# Side-chain requirements of a nanobody directed at an AsnC-type protein

The target was an HTH asnC-type domain-containing protein from Actinomycetes. Its site combined helical surfaces with neighbouring loops and a short stretch of strand.

Target sequence: MENGRLANTELADLVGLSPSPCLRRVRQLESSGVITGYHAAADPTAIGRGFHVLLHVEMAAQDKGTIEAFEAAVTELDEVVHCLRLFGQPDYLLWVAVPDLQTYERFYMAELTGLPGVARTNSQFTMKTIKSTPGLPIPSP

Starting nanobody (VHH): QVQLQESGGGLVQPGGSLRLSCAASGTTVEDYALGWYRQAPGKERELVASIKVTGKIYYAESVEGRFTISRDNVKNTLYLQMNSLKPEDTAMYYCRDNYHESWGQGTQVTVSS

All structures and effects on binding were computed, and should be read as plausible estimates rather than measurements. Residues were numbered sequentially along each chain, without an antibody scheme. Each design added binder mutations to the baseline, the best design up to that point, and was compared with it.

## The CDRs against the target's helix, loop and strand

The first design combined A33->H in CDR1 with N98->F in CDR3. A33 had grazed target T113 and G114, while N98 had hydrogen-bonded to the T113 backbone. The variant was far inferior by the score and could not be placed reliably. Phenylalanine cannot form that hydrogen bond, and either ring may have crowded the target's backbone.

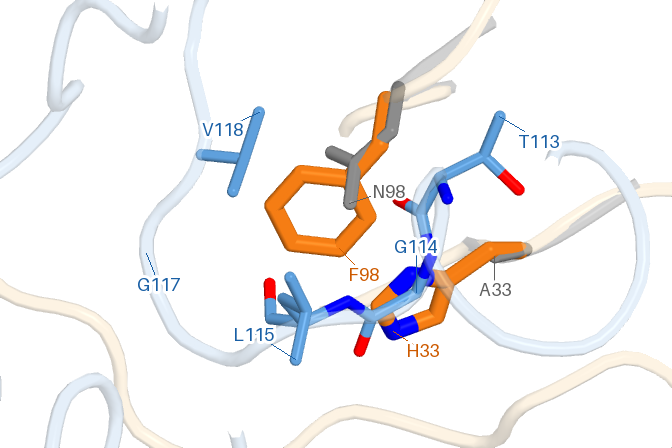
N98->F and A33->H overlaid on the baseline pose near target T113 and G114, with old side chains gray, new ones orange and target residues blue. Dashes in these pictures mark polar contacts in a single prediction; the text counts only contacts that most of the models share.

V53->A, Y99->W and E101->D came next. V53 had lightly touched target M109 and A110, Y99 had rested against target Y108, M109 and T113, and E101 had formed a salt bridge with target R120. The combination was predicted to be highly damaging, and its pose was uncertain. The larger ring may not have fitted, or the shorter acid may have fallen short of R120.

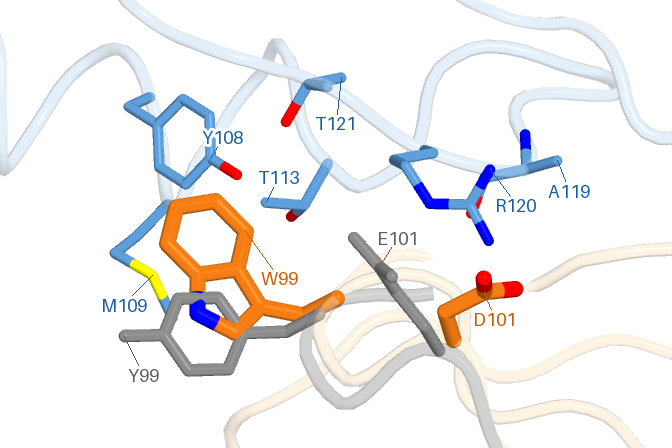
Y99->W and E101->D overlaid on the baseline pose near target Y108, M109 and R120.

K52->T was paired with R96->Y. K52 had formed a salt bridge with target E111 and contacted G114, while R96 had hydrogen-bonded to the backbone of target V118 and A119. The pair was predicted to be tolerated, with no clear gain, and was not retained. T52 still met G114, and Y96 kept the packing and hydrogen bond at A119. Binder Y37 gained a backbone hydrogen bond with target G117, binder Y58 shifted from target A69 to A73, and binder E61 approached the like-charged target E68. Gains and losses may have cancelled.

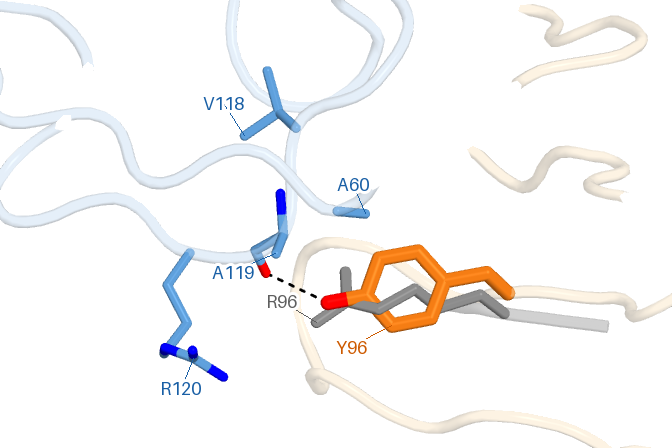
R96->Y beside target V118, A119 and R120.

Y32->Q, Y99->F and E101->W altered both tyrosines lying against target M109, along with the partner of target R120. This design was expected to be a much weaker binder. No dependable pose emerged, leaving lost packing and lost charge pairing both plausible causes.

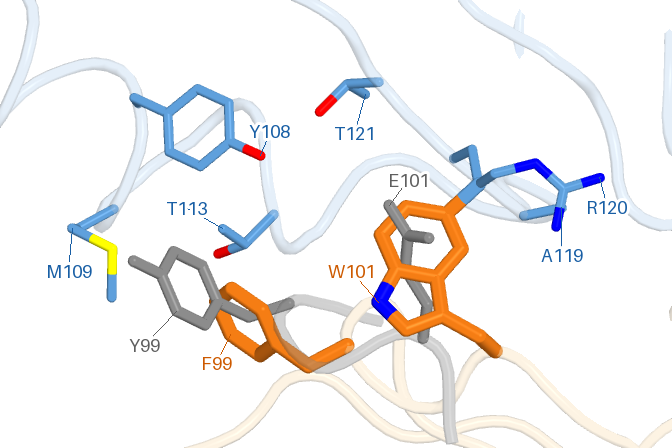
Y99->F and E101->W beside target Y108, M109 and R120.

Within CDR1, D31->S and Y32->K replaced a marginal contact and an aromatic contact with target M109, respectively. By the score, the result was greatly inferior, and its binding mode was unresolved. A charged lysine was probably a poor partner for methionine, although the serine may have contributed.

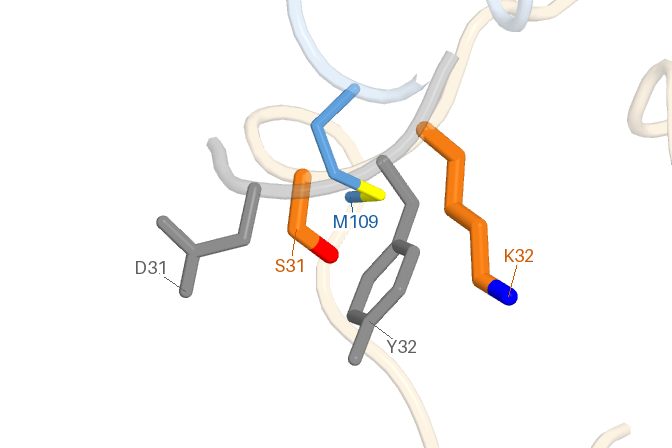
Y32->K and D31->S beside target M109.

A33->Q enlarged the alanine near target T113 and G114, while K52->N removed the lysine paired with target E111. A weaker binder was expected, and its contacts could not be assigned. Since another design had tolerated losing K52, crowding at position 33 was a reasonable but unproven explanation.

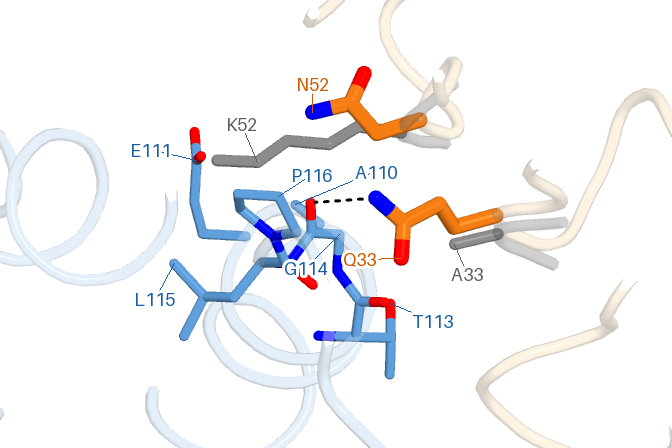
K52->N and A33->Q beside target E111, T113 and G114.

Y99->W alone exchanged the ring lying against target Y108, M109 and T113. The mutation was predicted to be severely damaging, with no trustworthy pose. It therefore sufficed for a large loss, perhaps because the space accommodated a phenol but not the broader indole.

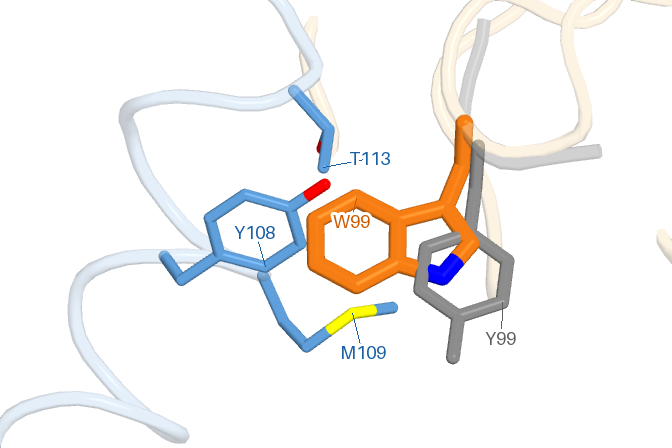
Y99->W overlaid on the baseline pose near target Y108, M109 and T113.

## CDR2 and its neighbouring loops

Y58->N replaced the CDR2 tyrosine that lay across target A69 and P116. The design was far inferior by the score and had no well-defined placement. Asparagine was presumably too small and polar to cover this nonpolar patch.

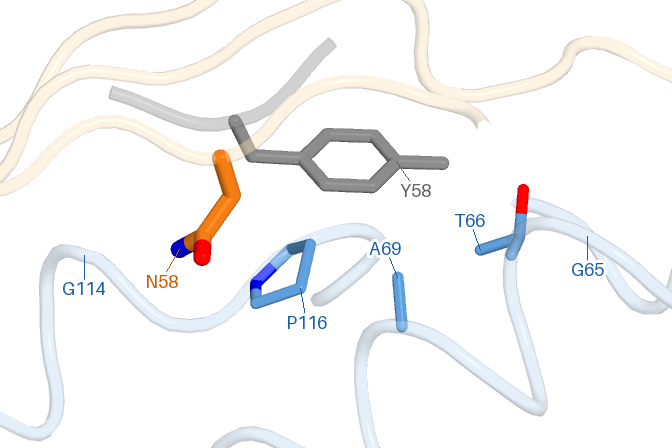
Y58->N beside target A69 and P116.

Y58->F removed only the hydroxyl from that ring, and was accompanied by A33->Y near target T113 and G114. Together they were predicted to be very damaging, and the interface was uncertain. Every enlargement of A33 had accompanied a loss, suggesting limited room, but a role for the Y58 hydroxyl could not be excluded.

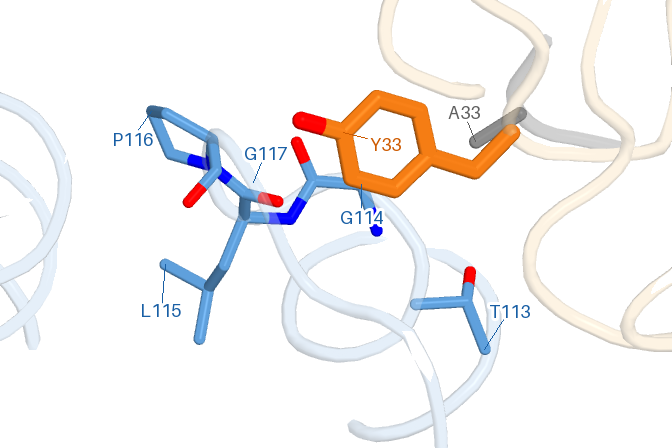
A33->Y overlaid on the baseline pose near target T113 and G114.

D31->S, T54->I and Y99->N changed a glancing contact with target M109, the packing against target A110, and the ring against target Y108, M109 and T113. Binding was expected to be much weaker, and no reliable complex was obtained. Losing the ring was a likely cause, though the mutations were not separated.

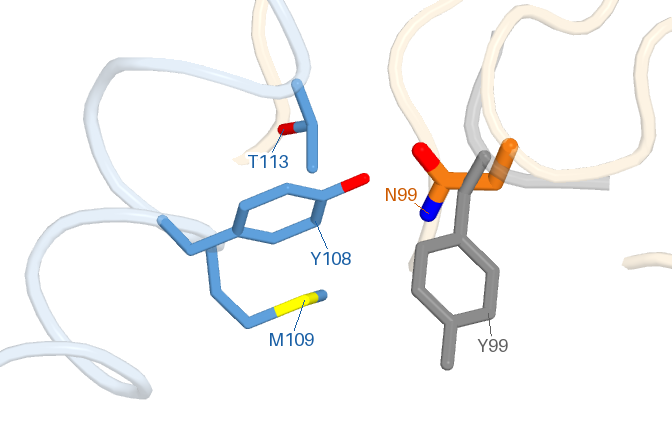
Y99->N beside target Y108, M109 and T113.

S50->G and K52->M altered two residues near target G114: S50 had only brushed it, whereas K52 had packed against it and paired with target E111. This design was superior by the score and became the baseline. G50 made no persistent contact, while M52 lay against E111 and G114 without a salt bridge. Methionine packing, the room freed by glycine, or both may have helped.

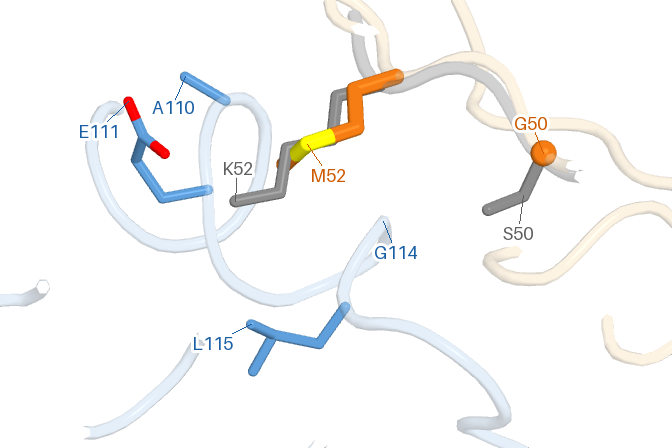
K52->M and S50->G beside target E111 and G114.

On this baseline, Y99->Q replaced a ring contacting target Y108 and M109. The substitution was predicted to be strongly damaging. Q99 still reached M109 but no longer Y108, suggesting that contact between the two aromatic residues mattered.

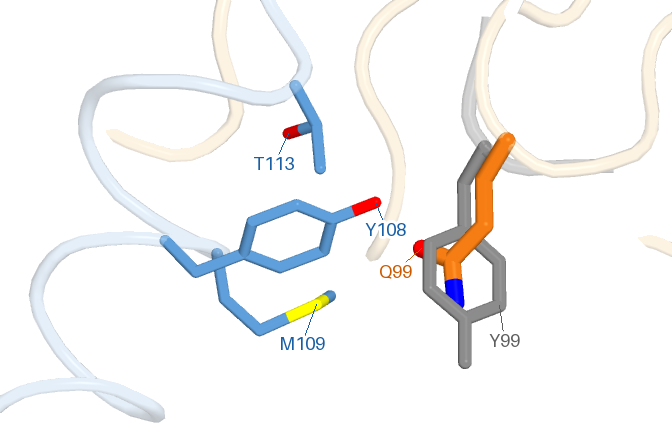
Y99->Q beside target Y108 and M109.

Y99->F trimmed the same side chain, while V53->T changed a residue at the fringe of target M109. The pair was inferior by the score. F99 retained both packing partners and T53 gained a hydrogen bond to the M109 backbone, so the contacts did not explain the loss. Either the missing tyrosine hydroxyl or the added polarity at position 53 could have been responsible.

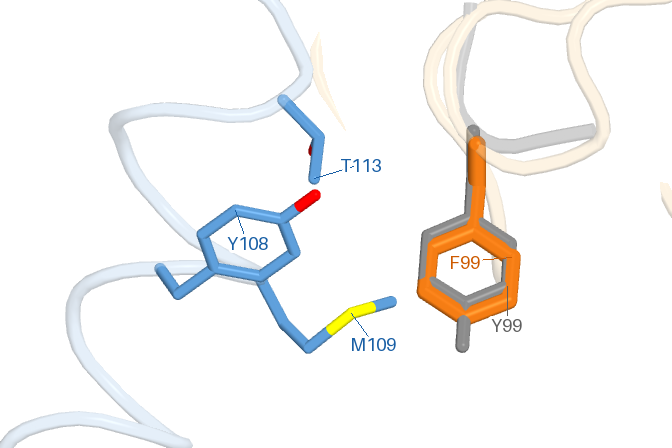
Y99->F beside target Y108 and M109.

K56->N replaced the CDR2 lysine that formed a salt bridge with target E76. The variant was expected to be a far weaker binder, and its pose was unreliable. The short, neutral amide probably could not substitute for a long positive side chain near this acidic surface.

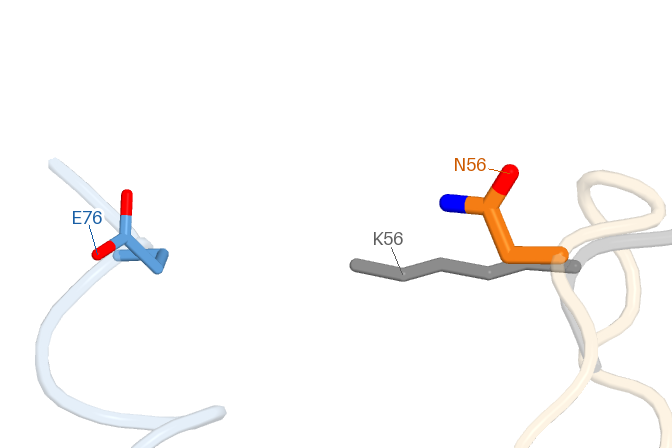
K56->N beside target E76.

## The base of CDR1 and the CDR2 turn

L34->M changed a residue with no consistent target contact. It was predicted to be advantageous and was carried into the baseline. M34 likewise made no lasting contact, so the interface offered no direct explanation. Altered packing within the nanobody may have supported its loops.

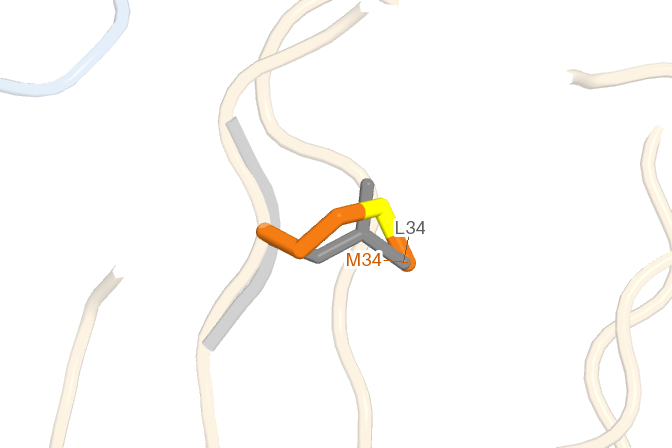
L34->M, with no target residue close enough to be drawn.

M52->R, V53->A and T54->S were introduced together. M52 had lain against target E111 and G114, V53 had skimmed target M109 and A110, and T54 had contacted A110. The design was superior by the score and replaced the baseline. R52 kept the packing and restored the E111 salt bridge, while A53 settled against A110. S54 hydrogen-bonded to E111 and, through both side chain and backbone, to the A110 backbone. Binder K56 also gained contact with E111. Smaller side chains may have let the turn fit more closely, although no mutation was isolated.

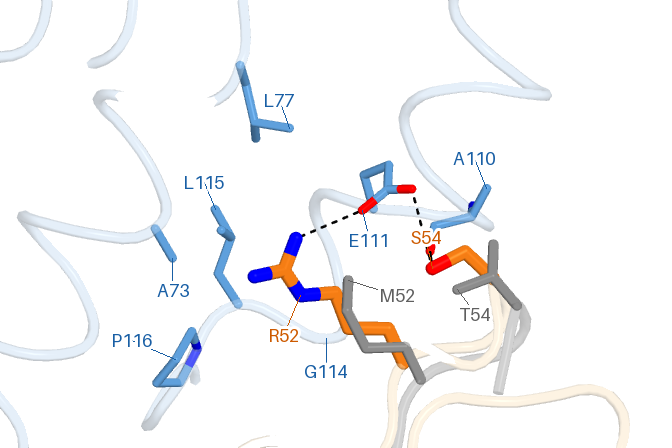
M52->R and T54->S beside target A110, E111 and G114.

## The interface as a whole

That last design was the best overall and far superior to the start by the score. It carried L34->M, S50->G, K52->R, V53->A and T54->S, and its interface was predicted with confidence.

Final nanobody: QVQLQESGGGLVQPGGSLRLSCAASGTTVEDYAMGWYRQAPGKERELVAGIRASGKIYYAESVEGRFTISRDNVKNTLYLQMNSLKPEDTAMYYCRDNYHESWGQGTQVTVSS

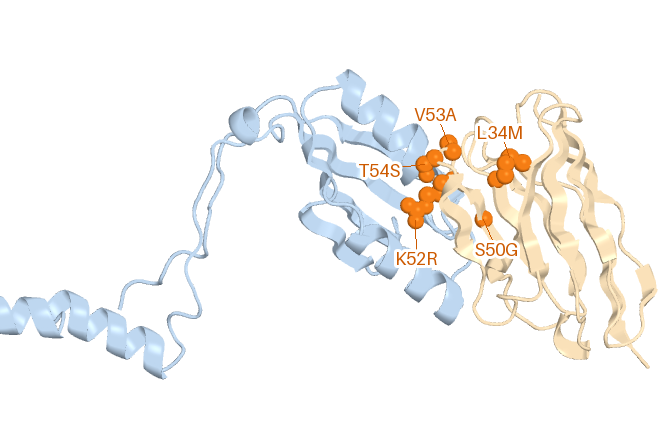
The final complex, with the target pale blue, the binder pale orange and side chains differing from the start as orange spheres.

The predictions favored tyrosine at binder position 99 against target Y108 and M109, tyrosine at 58 over target A69 and P116, and lysine at 56 near an acid, initially target E76 and finally E111. They also favored M34 and, as groups, small residues at 50, 53 and 54 around a long side chain at 52, arginine in the best design. Binder Y32 against target M109, the hydrogen bonds from R96 and N98 to the target backbone, and the salt bridge from E101 to target R120 persisted, but were never tested singly. The predictions disfavored tryptophan or glutamine at 99, asparagine at 56 or 58 and, less certainly, added bulk at 33 or loss of the ring at 32.